Q: The target is YbdF, an uncharacterized protein from Escherichia coli O157:H7.

Target sequence: MDKQSLHETAKRLALELPFVELCWPFGPEFDVFKIGGKIFMLSSELRGVPFINLKSDPQKSLLNQQIYPSIKPGYHMNKKHWISVYPGEEISEALLRDLINDSWNLVVDGLAKRDQKRVRPG

Starting minibinder: PSPEFIAQLRDQQRLLGSLIAILRRFLEEERRIGAENVSDEAKKYIEIAKGAVAGTAKDIIELIREQ

A: Every structure and outcome here comes from computation, not from measurement.

Q: In the first trial, what does swapping binder Gly51 to Arg do? The glycine, on helix 2, only grazes target His76.

A: The predicted effect is negative, so the starting design remains the incumbent. The variant has no reliable placement on the target, leaving no contacts to explain why.

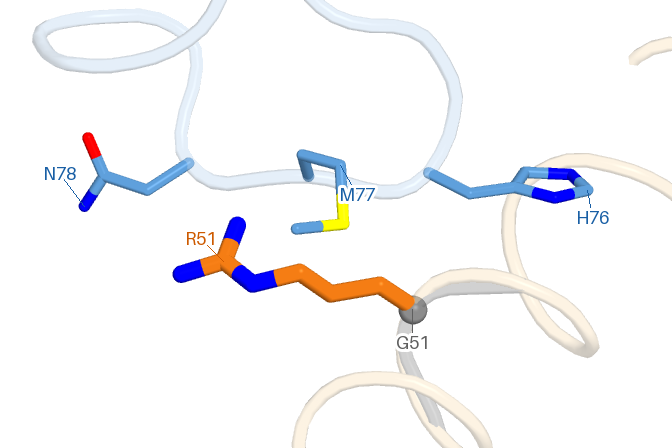
Binder Gly51 to Arg with target His76, Met77 and Asn78, showing the old residue in gray, the new in orange and the target's in blue. In every panel, a dashed line is a polar contact in that particular model; the text counts only contacts that most of the models share.

Q: What about binder Arg14 to His with Phe26 to Met, both on helix 1? Arg14 has no steady partner, while binder Phe26 rests against the target's own Phe26.

A: The predicted effect is strongly negative, and no dependable pose emerges. Losing contact between two aromatic rings may matter, but the swaps can't be separated.

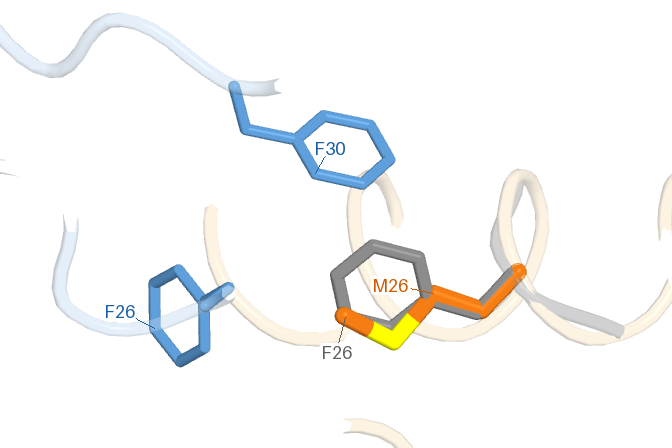
Binder Phe26 to Met, with target Phe26 and Phe30.

Q: And binder Glu41 to Tyr with Tyr45 to Phe? Glu41 touches target Lys38 and hydrogen-bonds to the Ile39 backbone. Tyr45 lies against target Pro25, Phe26 and Ile39 and hydrogen-bonds to Lys34.

A: The prediction is strongly negative, with the binder's placement uncertain. Removing the carboxylate and the hydroxyl plausibly costs both hydrogen bonds.

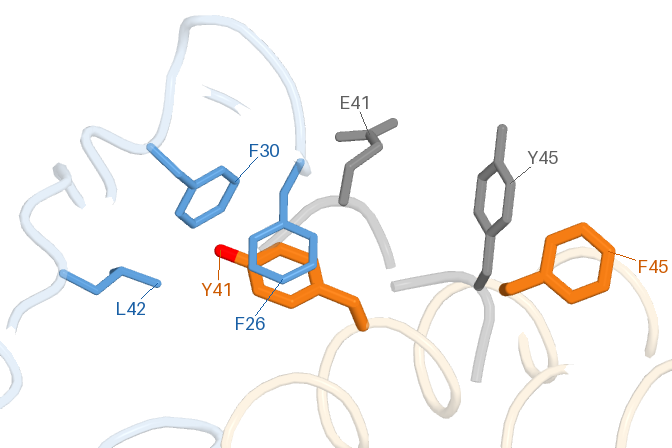
Binder Glu41 to Tyr and Tyr45 to Phe, with target Phe26, Phe30 and Leu42.

Q: Suppose binder Glu41 to Val comes with Ala52 to Phe? The alanine touches target Phe30.

A: A large negative effect is predicted, again without a trustworthy pose. Valine's side chain cannot hydrogen-bond, and phenylalanine may crowd the interface, but both explanations are guesses.

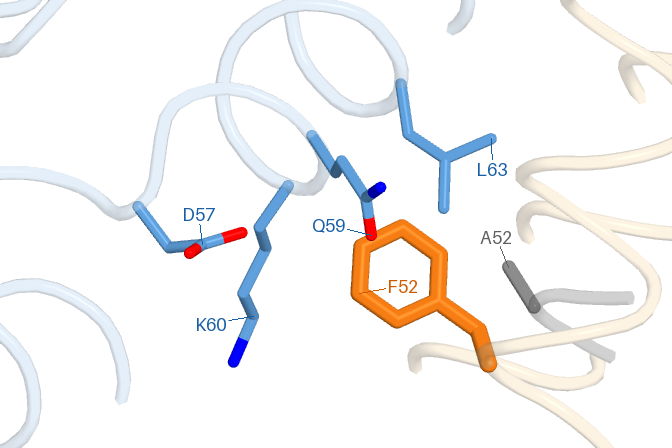
Binder Ala52 to Phe, with target Asp57, Gln59, Lys60 and Leu63.

Q: How about binder Gln8 to Glu with Ala52 to Leu? Gln8 makes no lasting target contact.

A: The predicted effect is positive, and both swaps enter the incumbent. Glu8 forms a salt bridge with target Arg47, while Leu52 reaches target Phe26 and His76 as well as Phe30. Charge pairing, fuller hydrophobic packing or both could be responsible.

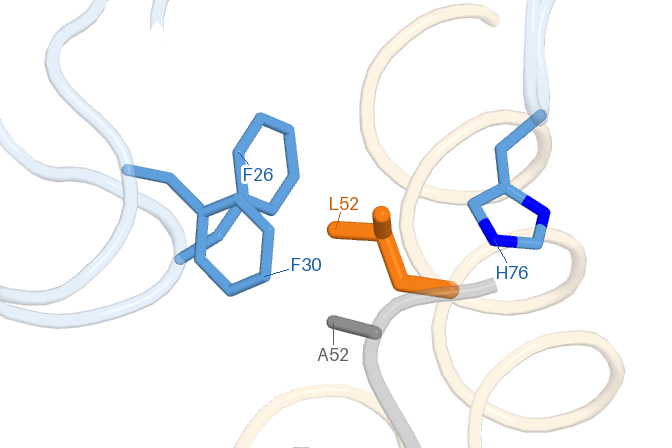
Binder Ala52 to Leu, with target Phe26, Phe30 and His76.

Q: Binder Leu19, on helix 1, sits against target Phe30. What does Leu19 to Trp do?

A: Its predicted effect is strongly negative. Trp19 still meets target Phe30, but the binder shifts, and its Leu15 loses target Glu29 and Phe30. The indole is probably too bulky for this spot.

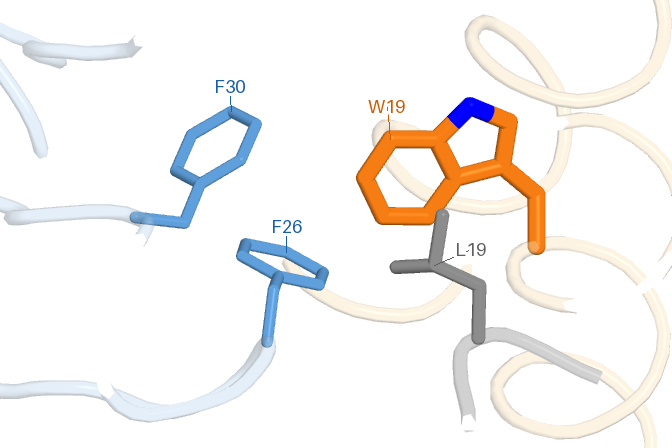
Binder Leu19 to Trp, with target Phe26 and Phe30.

Q: What of binder Glu41 to Ser with Leu52 to Tyr? Glu41 touches target Lys38, and Leu52 has those three ring partners.

A: The prediction is negative. Ser41 hydrogen-bonds to the backbone of target Gly37, and Tyr52 keeps target Phe26 and Phe30 but loses His76. Binder Gly51 also loses its backbone hydrogen bond to that histidine. Tyrosine may fit less well than leucine, though the serine could also contribute.

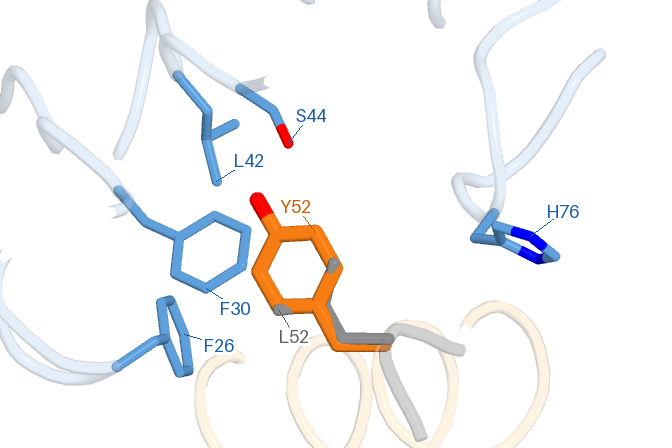
Binder Leu52 to Tyr, with target Phe26, Phe30 and His76.

Q: And binder Phe26 to Met with Lys50 to Glu? The phenylalanine contacts target Phe26, and the lysine has no regular partner on the target.

A: The predicted effect is large and negative. The pose is too uncertain for contacts to explain it.

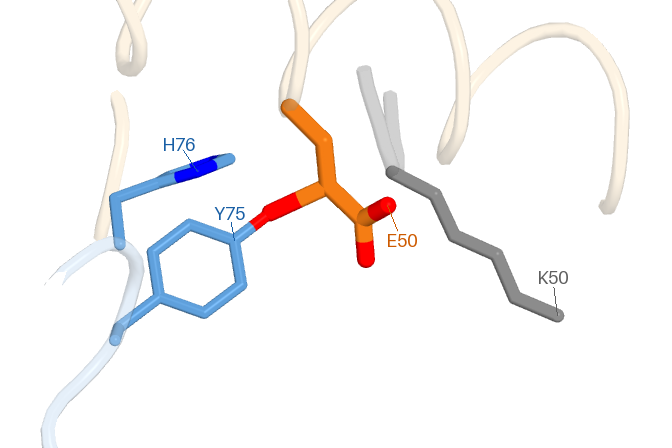
Binder Lys50 to Glu, with target Tyr75 and His76.

Q: What does binder Phe26 to Met do alone?

A: The predicted effect is about neutral, and the incumbent stays. Met26 still lies against target Phe26, so a flexible hydrophobic side chain apparently suffices here. That points to Lys50 to Glu, alone or in combination, as the previous trial's problem.

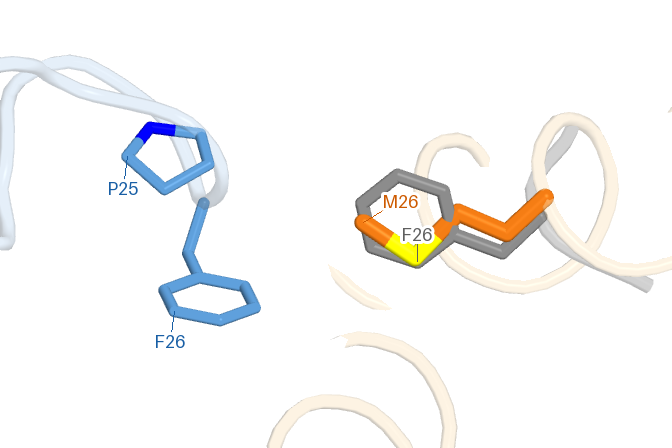
Binder Phe26 to Met, with target Pro25 and Phe26.

Q: In the incumbent, the backbone of binder Gly51 hydrogen-bonds to target His76. How does Gly51 to Tyr fare?

A: It has a positive predicted effect and joins the incumbent. Tyr51 lies across target Met77 and Asn78 and hydrogen-bonds to Asn78. A rigid ring with a polar tip seems to suit this loop. Size alone is unlikely to explain it, given arginine's result in the starting design.

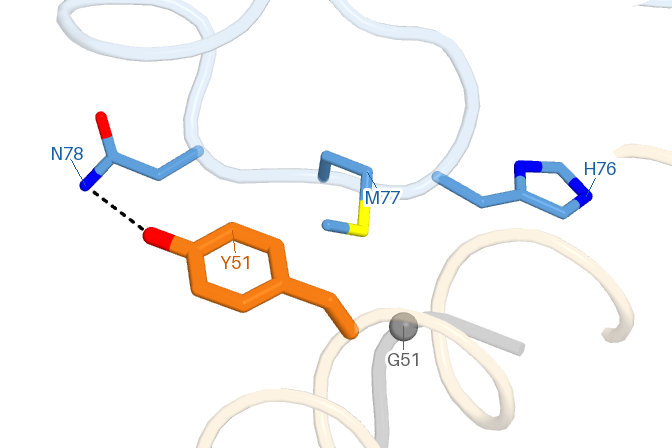
Binder Gly51 to Tyr, with target His76, Met77 and Asn78.

Q: With Tyr51 in place, what about binder Phe26 to Met, opposite target Phe26?

A: Now the predicted effect is strongly negative. Met26 keeps that contact, but binder Tyr51 loses both its packing and its hydrogen bond with target Asn78 and touches His76 instead. The swap may alter how helix 2 sits, making its cost depend on the rest of the design.

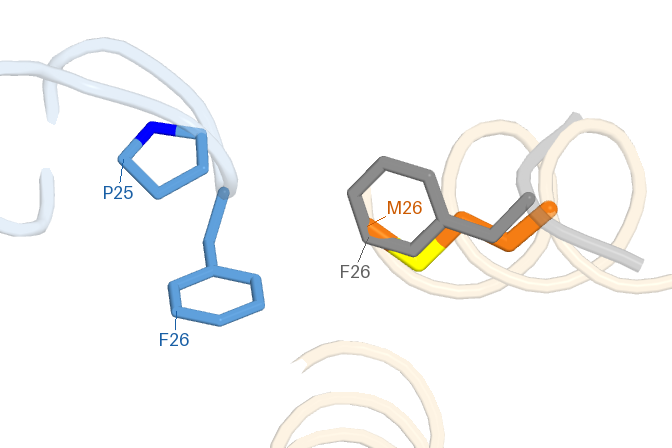
Binder Phe26 to Met, with target Pro25 and Phe26.

Q: Suppose binder Asp11 to Lys accompanies Tyr51 to Gly? Asp11 has no steady contact, while Tyr51 covers target Met77 and Asn78.

A: A slightly negative effect is predicted. Lys11 forms a salt bridge with target Glu45, but Gly51 merely brushes target His76, and binder Glu8 loses its bridge to target Arg47. The new charge pair may partly offset the losses.

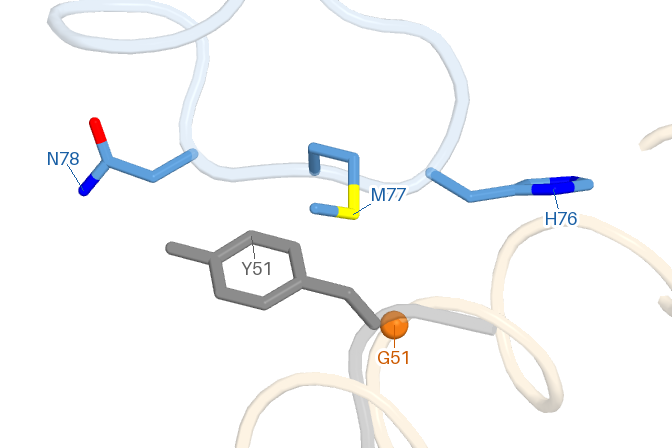
Binder Tyr51 to Gly, with target His76, Met77 and Asn78.

Q: And binder Tyr51 to Gln with Gly55 to Ser? Gly55 faces the same target loop, its backbone hydrogen-bonded to His76.

A: The predicted effect is negative. Gln51 touches target His76 and Met77 and bonds to the Met77 backbone, while Ser55 meets target Tyr75 and hydrogen-bonds to His76. These may not replace the ring's hold on target Asn78, though neither swap is isolated.

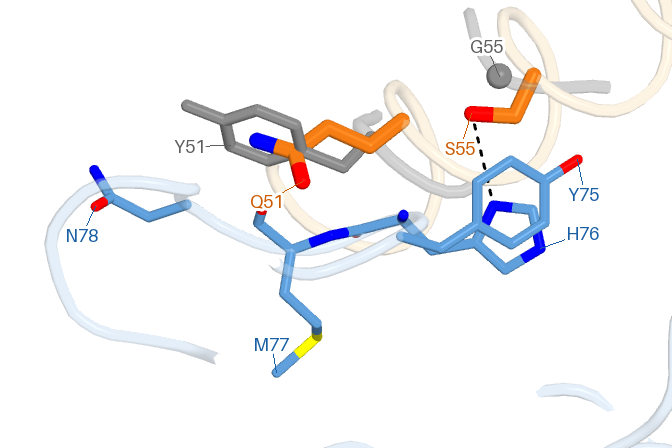
Binder Tyr51 to Gln and Gly55 to Ser, with target Tyr75, His76, Met77 and Asn78.

Q: What about binder Phe26 to Met with Lys44 to Gln? The phenylalanine still meets target Phe26, and Lys44 has no stable contact in the incumbent.

A: The predicted effect is positive, and both swaps carry forward. Met26 retains target Phe26, while Gln44 settles against target Lys38 and Ile39 and hydrogen-bonds to the Ile39 backbone. Since Met26 alone is strongly negative on the same incumbent, the gain appears to depend on Gln44. A neutral amide can probably approach this strand without repulsion from target Lys38.

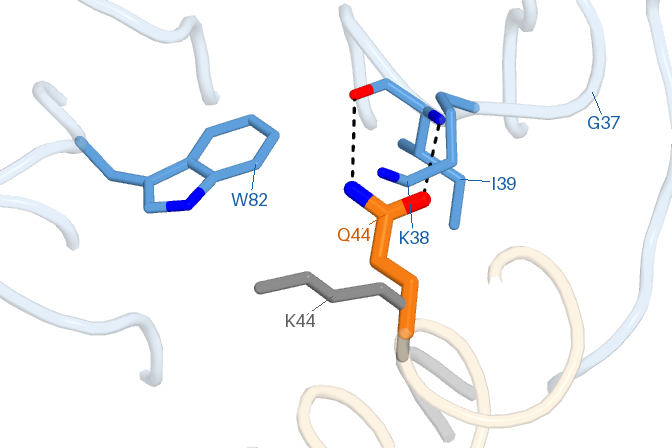
Binder Lys44 to Gln, with target Gly37, Lys38, Ile39 and Trp82.

Q: How do binder Glu29 to Arg and Tyr45 to Asp fare? Glu29 has no steady partner. Tyr45 touches target Pro25, Lys34 and Ile39, hydrogen-bonding to the lysine.

A: The prediction is essentially unchanged, so neither is kept. Arg29 finds no partner either, and Asp45 forms a salt bridge with target Lys34, which may compensate for the lost ring packing.

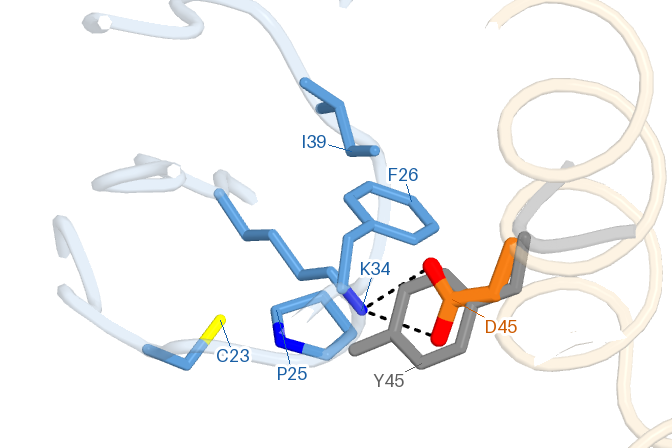
Binder Tyr45 to Asp, with target Pro25, Lys34 and Ile39.

Q: And binder Gly55 to Asn, where the backbone bonds to target His76?

A: The predicted effect is roughly neutral, and glycine stays. Asn55 contacts target Tyr75 and His76, hydrogen-bonding to the latter. However, binder Glu8 loses target Arg47 and binder Leu15 loses target Phe30, so gains and losses may cancel.

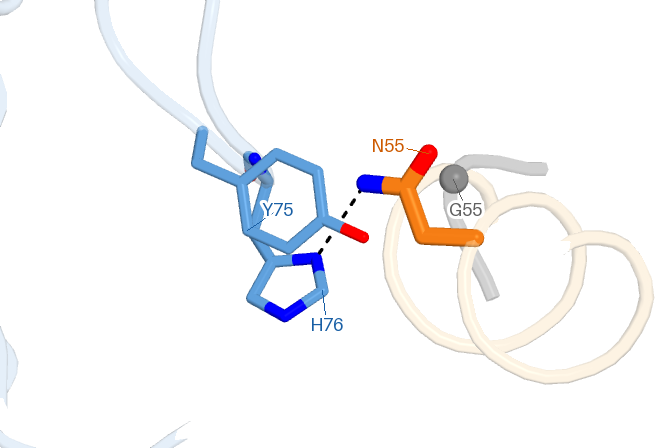
Binder Gly55 to Asn, with target Tyr75 and His76.

Q: Binder Ile22, on helix 1, leans on target Phe26. What does Ile22 to Glu do?

A: The prediction comes out negative. Glu22 still touches that ring, but a carboxylate probably pays a price for shedding water beside a nonpolar surface.

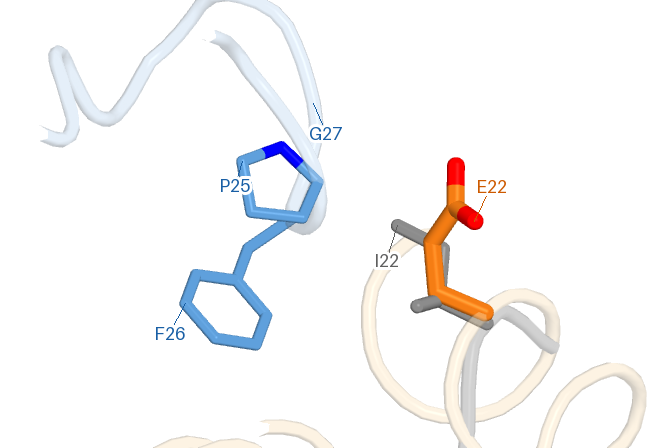
Binder Ile22 to Glu, with target Pro25, Phe26 and Gly27.

Q: Which design ranks best overall?

A: The incumbent carrying Gln8 to Glu, Phe26 to Met, Lys44 to Gln, Gly51 to Tyr and Ala52 to Leu. Against the start, the predicted effect is strongly positive, and the interface is modelled with confidence.

Its sequence: PSPEFIAELRDQQRLLGSLIAILRRMLEEERRIGAENVSDEAKQYIEIAKYLVAGTAKDIIELIREQ

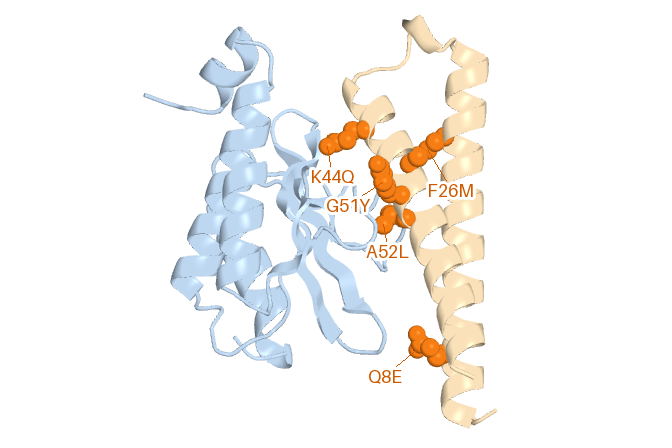
The whole complex, with the target pale blue, the binder pale orange and side chains that differ from the start as orange spheres.

Q: What does this target want from a binder?

A: The predictions favor hydrophobic cover for target Phe26 and Phe30, supplied by binder Leu15, Leu19, Ile22, Met26, Ile48, Ala49 and Leu52. Methionine at 26 is conditional, since it costs heavily alongside Tyr51 unless Gln44 is present.

Around that core, they favor matched polar groups: binder Tyr51 against target Met77 and Asn78, a neutral amide at binder 44 for the target Ile39 backbone, and tyrosine or perhaps aspartate at binder 45 for target Lys34. Acidic binder residues complete the rim, with Glu8 and Glu66 pairing with target Arg47, and Asp59 hydrogen-bonding to target Tyr75 and His76.

On the binder, they disfavor tryptophan at 19, glutamate at 22 and arginine at 51. Glutamate at 50, aromatic rings at 52 and replacements for Glu41 also look unfavorable, though that evidence comes only from paired swaps.